Sixteen Mutants of a Three-Helix Minibinder, Explained Residue by Residue

The target is the DUF4393 domain-containing protein from Methylocucumis oryzae, shown here as a sequence that may be one domain of it.

Target sequence: MLDPVFSVAAAGLSAGLAKQAEEVLESAITRSELKRAETVVKHLAEVMERRIQNGERLRPDFAISDSETTPIGLEQLEAIVQKARASYEERKLPYMGNLYANVALDQSVSRTEANHLVLLSESLTFSQYGLLRLFAQHGSIPLREHRLDELPGVTTEQWSLYELCADLWNRRLIKRLMRGSSDNYETELGQNGIIPADVQLTTFGERVHDTLGLHTMPELDYMYMAPII

Starting binder, 90 residues: MNEELEEVLEELLDFIEENKDDFKAIDDDETFHYLLQFALFYRIFNVQLEAAEERGDEEYIEEIEEQYESFLKFILRRLKRKVRRYRRRR

A model of the two together, with the target as the first chain:
């Protein structure tokens, strides 16, 4: 059965050339090592196709470089495919595909930022994607209002999720709700820990959330954490 | 699609077909990535051209055709280099 990645979008091509391209690509690429890469590439192709059909445009430097480096579209694809093949958490893959599509369609994302976003997307766990999604909805979801040390007992799961939140804070992706001039991220975290009800995304956290397209995340993938954290 | 772009695409497809046994024998990550890049970008560039043609945006069509041709030439050069290096080592 022909993989949608290798399907021919026939705009502007003769039927004979399109058929030749499909046959050549199918014969040249084996499937044995493609499963995880296939998931990412299939998703990003579908996302990009839909967005392009809706009027978005490939960045002007997508496939053209200044002659000494690989074009950004090629470089980022190799990076994301390599990370997807190494990933143990297949549920991250659609969001890594969203990242690629957003880089390809937004020339304001520099090569430095794109490389940083790819690295960050791979280093965060799927639970942390869910936590970013949860905190993006600050004020809409009831979350713990007490310090962790005020609870009658802290389960291993609560402690694990707290550590994931602390990592997000250390990466400057979340912040405490501003409550006047005395607020201080480092001081508040060190003294009182993370109080989930007070947390929202930083500007950088919002950029990560939006670039990964986490608004598309099904509630089942993240809402279960709300009563635990 | 302009005639120059179609000629480069046909040349690339002919080259891949003529050397497919070599590519299977090489079987390394770099070659796999070049072929995967071609498969994806072929689809994406054609979708973009169709969208731009539907809008009648002639200036953008020219821009996309330039990028597409540049990409095809890049992949062709890299695949030719892989085959030449492989054959030298045999």
């Amino acid at each position: 059965m022909l993989d949608p990645v290798f399907s021919v979008a026939a705009a502007g091509l003769s039927a004979g050339l399109a058929k030749q391209a499909e046959e050549v690509l199918e014969s040249a690429i084996t499937r044995s090592e493609l499963k995880r890469a296939e998931t990412v590439v299939k998703h990003l192709a579908e996302v990009m196709e839909r967005r392009i059909q809706n009027g978005e445009r490939l960045r002007p430097d997508f496939a053209i470089s200044d002659s000494e480096t690989t074009p950004i579209g090629l470089e980022q694809l190799e990076a994301i495919v390599q990370k997807a093949r190494a990933s143990y958490e297949e549920r991250k893959l659609p969001y890594m595909g969203n990242l690629y599509a957003n880089v390809a369609l937004d020339q304001s994302v520099s090569r430095t930022e794109a490389n940083h976003l790819v690295l960050l997307s791979e280093s965060l766990t799927f639970s942390q994607y869910g936590l970013l999604r949860l905190f993006a909805q600050h004020g809409s979801i009831p979350l713990r209002e007490h310090r962790l040390d005020e609870l009658p007992g802290v389960t291993t799961e609560q402690w694990s999720l707290y550590e994931l939140c602390a990592d997000l804070w250390n990466r400057r992706l979340i912040k405490r709700l501003m409550r006047g001039s005395s607020d201080n991220y480092e001081t508040e975290l060190g003294q009182n820990g993370i109080i989930p009800a007070d947390v929202q995304l930083t500007t950088f956290g919002e950029r990560v959330h939006d670039t990964l397209g986490l608004h598309t995340m099904p509630e089942l993938d993240y809402m279960y954490m709300a009563p635990i954290i | 699609m302009n005639e120059e772009l179609e000629e480069v695409l046909e040349e690339l497809l002919d080259f891949i077909e003529e050397n497919k046994d070599d590519f299977k024998a090489i079987d390394d990550d770099e070659t796999f990535h070049y072929l995967l890049q071609f498969a994806l970008f072929y689809r994406i560039f054609n979708v973009q051209l169709e969208a731009a043609e539907e809008r009648g945006d002639e200036e953008y069509i020219e821009e996309i055709e330039e990028q597409y041709e540049s990409f095809l030439k890049f992949i062709l050069r890299r695949l030719k280099r892989k085959v030449r290096r492989y054959r030298r080592r045999r």

Nothing here was tested at the bench: the structures and the effects on binding are all computed predictions.

The starting design was the first reference. The first mutant carried three replacements in the binder's second helix, D29R, A39S and F41D. Together they were computed to be unfavorable, so the reference stayed as it was. In the reference, the binder's D29 formed a salt bridge with the target's R85, A39 packed against the target's F6, and F41 sat against the target's F62, G73 and L74. In the mutant, R29 faced R85 with the same positive charge, S39 had no lasting contact, and D41 had only a slight contact with the target's Y100. The pose also shifted. A likely reason is that charge was poorly placed at both 29 and 41, but the trio cannot show which replacement mattered most.

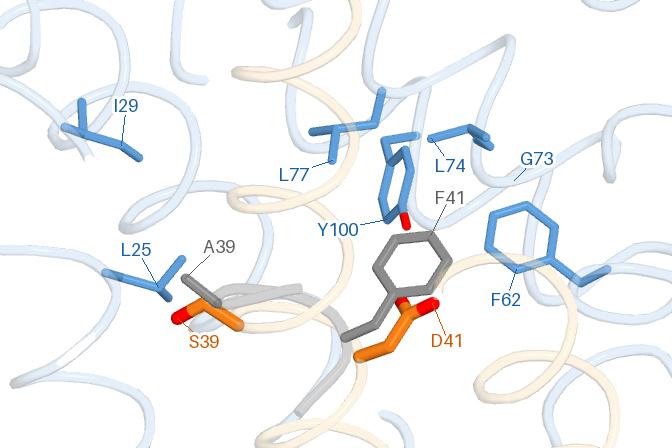
Close-up of F41D and A39S, with the old side chains in gray, the new ones in orange and the target's L25, I29, F62, G73, L74, L77 and Y100 in blue. The close-ups each come from a single predicted structure, whose polar contacts are dashed; the text counts only contacts that most of the models share.

The next mutant had one replacement, R43Q, also in the second helix. It was expected to bind about as well as the reference, and it was not carried forward. The binder's R43 had formed a salt bridge with the target's E49, packed on A45 and hydrogen-bonded to the backbone of P4. Q43 kept only a hydrogen bond to E49, and the pose shifted. Glutamine is polar but uncharged, so the surviving link to E49 may have made up for the lost salt bridge.

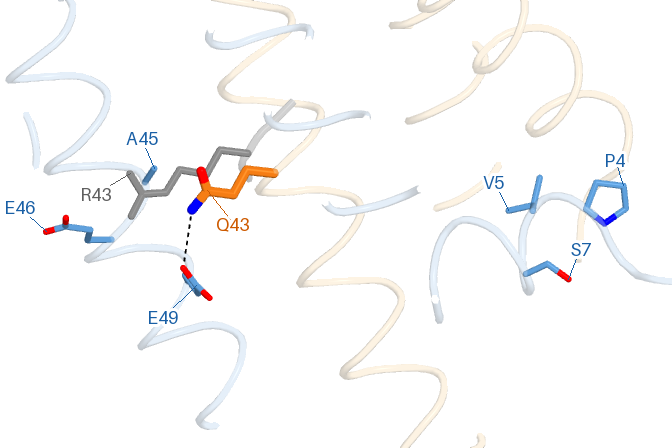
Close-up of R43Q with the target's P4, V5, S7, A45, E46 and E49.

F41Y came next, a single replacement that adds one hydroxyl group to the ring at position 41. This mutant was expected to be a weaker binder, and the reference was kept. Y41 still packed on the target's F62 and L74, added A63, and gained hydrogen bonds to Y100 and to the backbone of G73. Its neighbors in the binder fared less well: R43 lost its packing on A45, I44 lost L58 and F45 lost F62. Those losses may have outweighed the new hydrogen bonds.

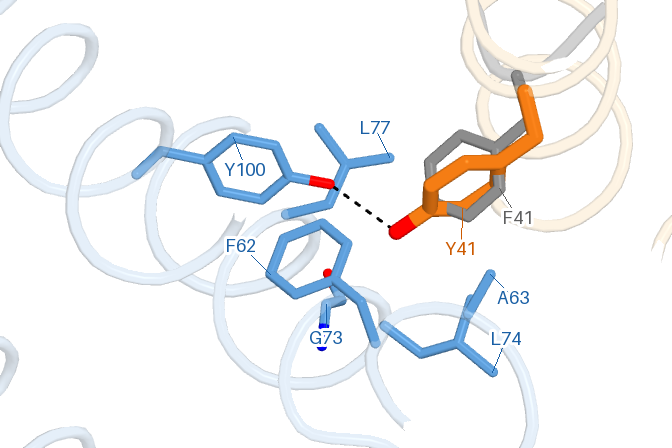
Close-up of F41Y with the target's F62, A63, G73, L74, L77 and Y100.

Another mutant combined K20L in the first helix, F41V in the second and E66A in the third. The set was computed to be strongly unfavorable, and the reference did not change. L20 gained packing on the target's S27 and A28, where K20 had made only slight contact. V41, however, kept only a faint touch on L74, and A66 lost the packing that E66 had made on I64. Valine is much smaller than phenylalanine and has no ring, so it probably filled the space at 41 poorly. The other two replacements may have contributed as well.

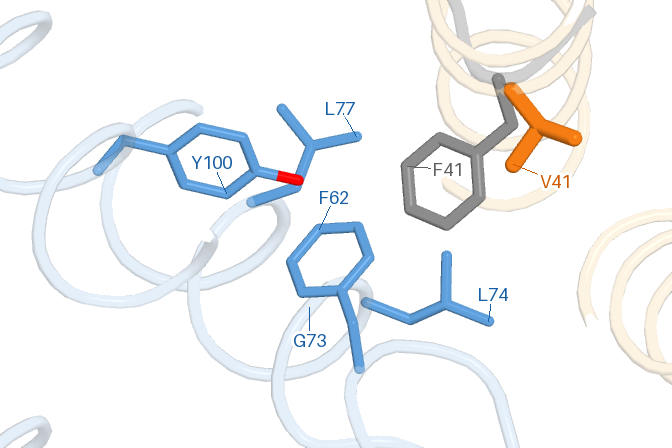
Close-up of F41V with the target's F62, G73, L74, L77 and Y100.

L13V in the first helix was then combined with L36I and Q48Y in the second. This mutant was expected to be a much weaker binder, and it was set aside. V13 kept all of L13's contacts, with the target's Q20, A21 and V24. I36 moved from the target's V41 and V81 to I29 and L34. Q48 had packed on I52 and L58 and hydrogen-bonded to the backbone of L58; Y48 packed on I52, R57 and L58 but lost the hydrogen bond. That lost bond may be part of the cost, though the three effects cannot be separated.

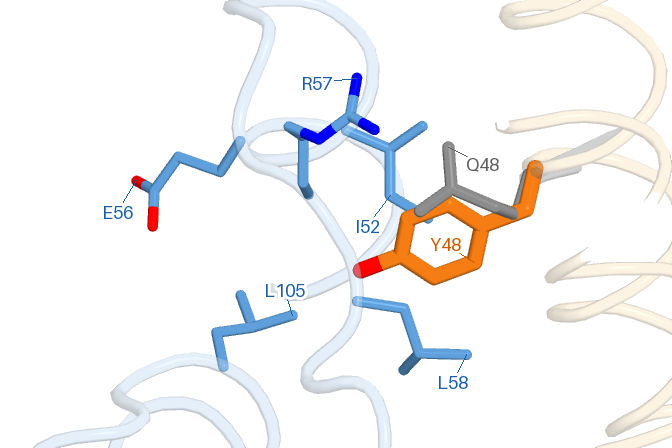
Close-up of Q48Y with the target's I52, E56, R57, L58 and L105.

R55K was a single replacement near the end of the second helix. It was computed to be neutral, leaving the reference unchanged. R55 had sat near the target's R57, a pairing of like charges, while K55 made only slight contact with G55. Both side chains are long and positively charged, which may be why the exchange mattered so little.

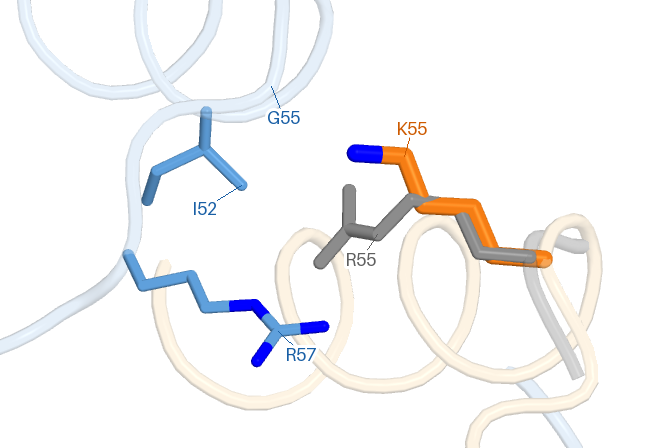
Close-up of R55K with the target's I52, G55 and R57.

A51G, again in the second helix, removed a single methyl group. The mutant was expected to be a weaker binder, and the reference stayed in place. A51 had only brushed the target's I52, and G51 had no lasting contact, so the direct loss was tiny. Elsewhere, the binder's F41 exchanged G73 for A63, F45 lost F62, and Y60 lost its hydrogen bond to the backbone of L58. Glycine makes a helix more flexible than alanine does, which could have loosened these neighbors.

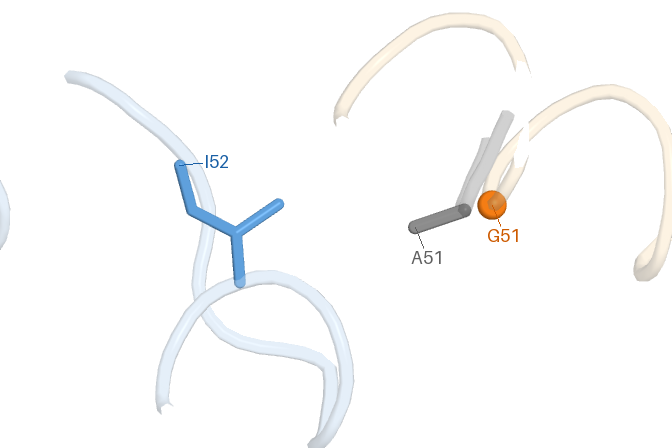
Close-up of A51G with the target's I52.

The following mutant brought together L13R in the first helix, F38W in the second and E63R in the third. It was computed to be strongly unfavorable, so nothing was carried forward. The binder's L13 had packed on the target's Q20, A21 and V24, whereas R13 packed only on L17. W38 exchanged F38's contact with L25 for L17 and A21. R63 came close to the target's R57, which carries the same charge, and the pose shifted. Two added positive charges may have suited this surface badly, but no single replacement can be blamed.

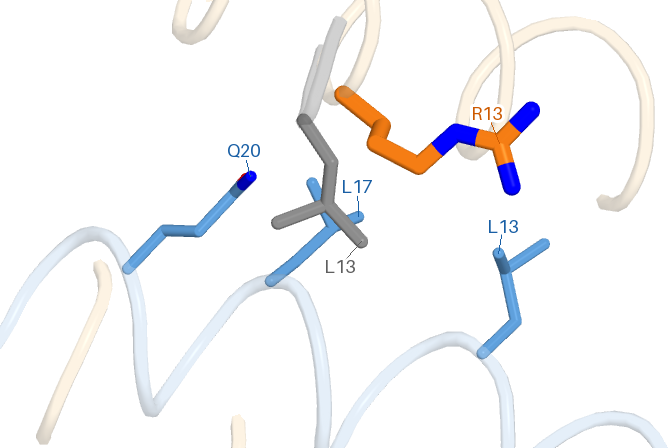
Close-up of L13R, the old binder laid onto the new pose, with the target's L13, L17 and Q20.

R43Y and N46L in the second helix were next joined with I64V in the third. The combination was expected to be a weaker binder, and the reference was retained. Y43 packed on the target's P4, V5, V8, A45 and E49 and hydrogen-bonded to E49. L46 packed on A10 and L13, which N46 had only grazed. V64 lost I64's packing on L58, and the binder's I44 and F45 also let go of L58. Valine is shorter than isoleucine, which may explain the gap at 64, but the replacements had not been separated.

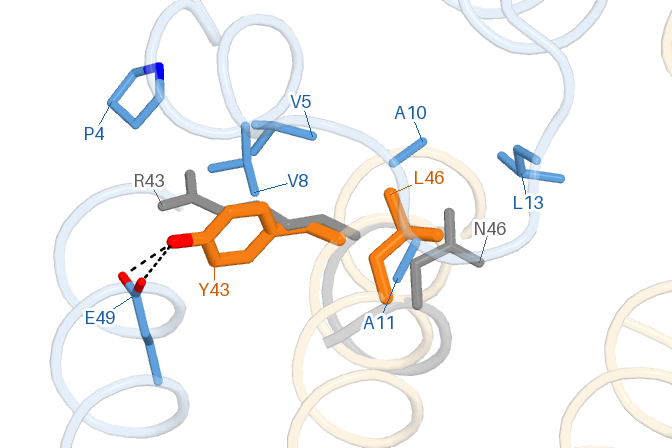
Close-up of R43Y and N46L with the target's P4, V5, V8, A10, A11, L13 and E49.

R43Y was then made alone. It was computed to be neutral, and the reference held. Y43 packed on the target's A45 and E49 and hydrogen-bonded to E49, while the salt bridge was gone. As with glutamine, a polar link to E49 remained, which may be why the swap was tolerated. The result also suggests that the loss in the preceding trio came from N46L, I64V or the combination, rather than from R43Y by itself.

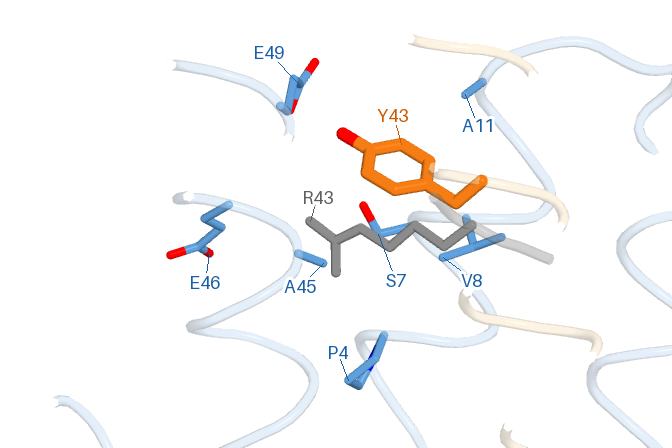
Close-up of R43Y with the target's P4, S7, V8, A11, A45, E46 and E49.

Three replacements in the second helix followed: L36I, Q37F and R43Q. This mutant was expected to be a stronger binder, and it became the new reference. I36 packed on the target's L34, V41 and L77. Q37 had touched only L74 and L77, while F37 reached those two plus A63, P71 and G73. Q43 hydrogen-bonded to E49 and to the backbone of V5, and packed on F6. Since R43Q alone had been neutral, the gain probably needed L36I, Q37F or both. The broad, apolar ring of F37 is a plausible contributor, though it was never tried alone.

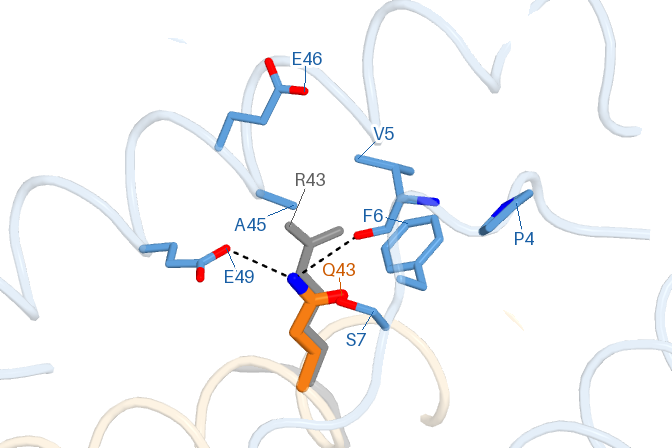
Close-up of R43Q with the target's P4, V5, F6, S7, A45, E46 and E49.

Working from that new reference, the next mutant made the single replacement D29L at the start of the second helix. It was computed to be favorable and became the reference in turn. D29 had formed a salt bridge with the target's R85; L29 packed against the same residue instead. The pose shifted, the binder's I36 gained packing on F6, and its E6 and M1 lost contacts. Losing a salt bridge would not by itself suggest a gain, and the contacts do not fully explain this one.

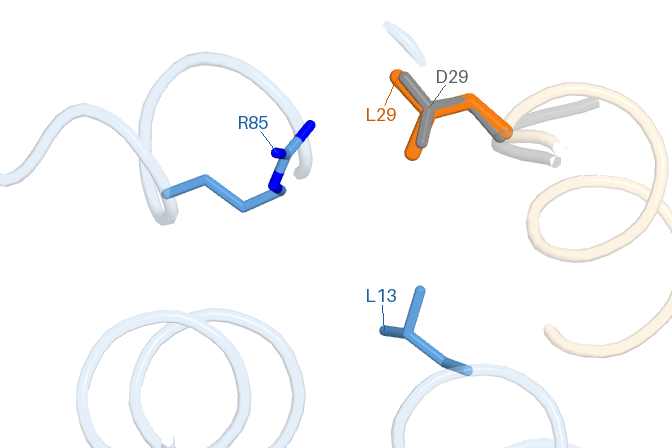
Close-up of D29L, the old binder laid onto the new pose, with the target's L13 and R85.

A39Y and F41L in the second helix were then combined with D57E in the loop that follows it. The mutant was expected to bind about as well as the reference, which stayed as it was. A39 had packed on the target's V5 and F6, while Y39 packed on L17 and Q20. F41 had by now settled against M48, L58, F62, A63 and Y100, and L41 kept only A63. E57 preserved D57's salt bridge with the target's R57, as expected from its matching charge. The pose shifted, so gains and losses may have cancelled out.

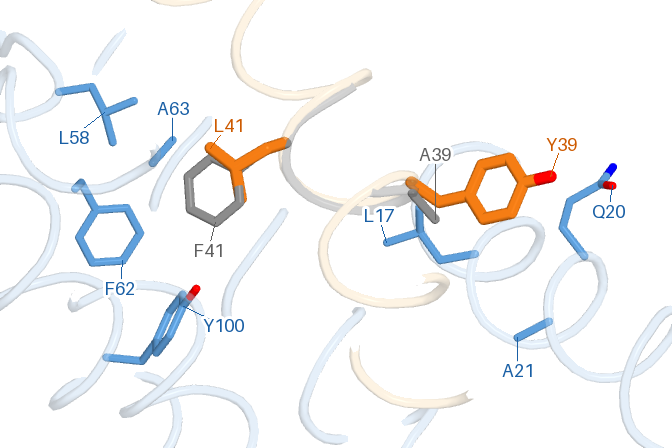
Close-up of F41L and A39Y, the old binder laid onto the new pose, with the target's L17, Q20, A21, L58, F62, A63 and Y100.

F41Y was tried again, this time on the improved reference. Here it was computed to be neutral, and F41 was kept. Y41 packed on the target's L58, F62 and A63 but lost M48 and Y100. The binder's F37 gained F62 and lost P71, and the pose shifted. The same replacement had been unfavorable in the starting design, so its effect seems to depend on its surroundings. The ring that tyrosine shares with phenylalanine may account for the tolerance seen here.

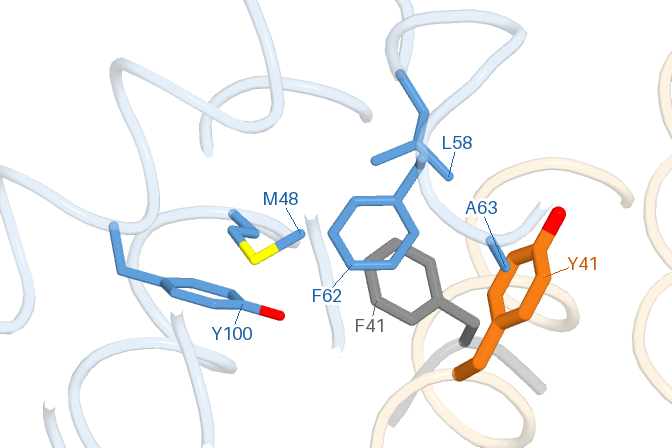
Close-up of F41Y with the target's M48, L58, F62, A63 and Y100.

D27K reversed the charge of a residue in the loop before the second helix. The mutant was expected to bind about as well as the reference, so no change was kept. D27 had only grazed the target's Q20, and K27 did little more with S27 and A28. The pose shifted and I36 lost its packing on F6. With so little contact before or after, the charge at this position probably had little to act on.

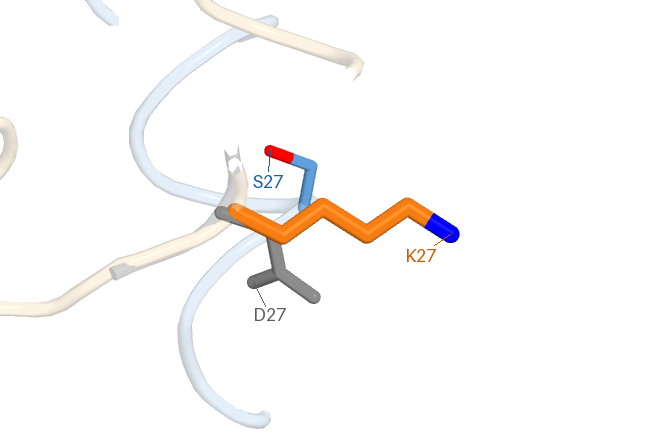
Close-up of D27K, the old binder laid onto the new pose, with the target's S27.

Another mutant placed L29V, F37R and Q48R together in the second helix. It was expected to be a much weaker binder, and the reference was kept. The model did not settle on a reliable arrangement of the two chains, so the new side chains' contacts cannot be read. In the reference, L29 packed on the target's R85, F37 packed on A63, P71, G73, L74 and L77, and Q48 packed on I52 and L58 while hydrogen-bonding to the backbone of L58. A charged arginine is a poor replacement for a phenylalanine among mostly apolar residues, which may have contributed, but the trio leaves the cause open.

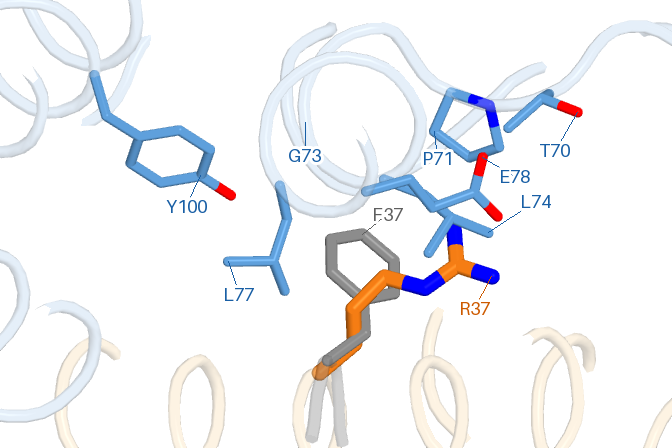
Close-up of F37R, the variant laid onto the earlier design's pose, with the target's T70, P71, G73, L74, L77, E78 and Y100.

That was the last mutant. The overall best was the D29L mutant, which carries D29L, L36I, Q37F and R43Q relative to the start and is predicted to bind better than the starting design.

Final binder: MNEELEEVLEELLDFIEENKDDFKAIDDLETFHYLIFFALFYQIFNVQLEAAEERGDEEYIEEIEEQYESFLKFILRRLKRKVRRYRRRR

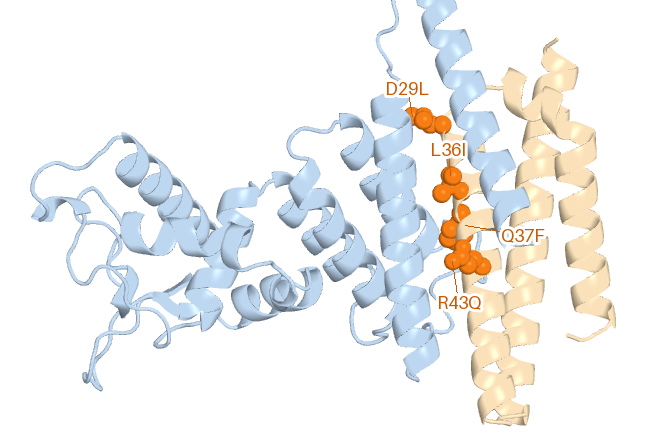
The whole final complex, with the target in pale blue, the binder in pale orange and the side chains that differ from the start as orange spheres.

Taken together, the predictions favor a binder whose second helix presents a mostly apolar face to this target. At 41 they favor a large aromatic side chain, phenylalanine above all. Tyrosine was unfavorable in one setting and neutral in another, leucine was tolerated only within a neutral trio, and aspartate and valine appeared only in losing combinations. At 37, phenylalanine covers the target's A63, P71, G73, L74 and L77. It arrived with other replacements, and arginine there belonged to a failed trio, so the case is good but not isolated. Isoleucine at 36 is less certain still, having appeared in both a favorable and a strongly unfavorable set.

At 29, leucine against the target's R85 has the clearest support, because it was favorable alone. Arginine there, facing a like charge, is best avoided, though it too was tested only in company. Position 43 is forgiving: arginine, glutamine and tyrosine performed alike when exchanged singly, and all kept a polar link to the target's E49. Glutamine at 48 is worth keeping for its bond to the backbone of L58, since both replacements there came in strongly unfavorable sets. Alanine is favored over glycine at 51, while 27 and 55 have room to vary. Above all, the predictions advise against putting charge or small side chains where the second helix meets the target's apolar residues.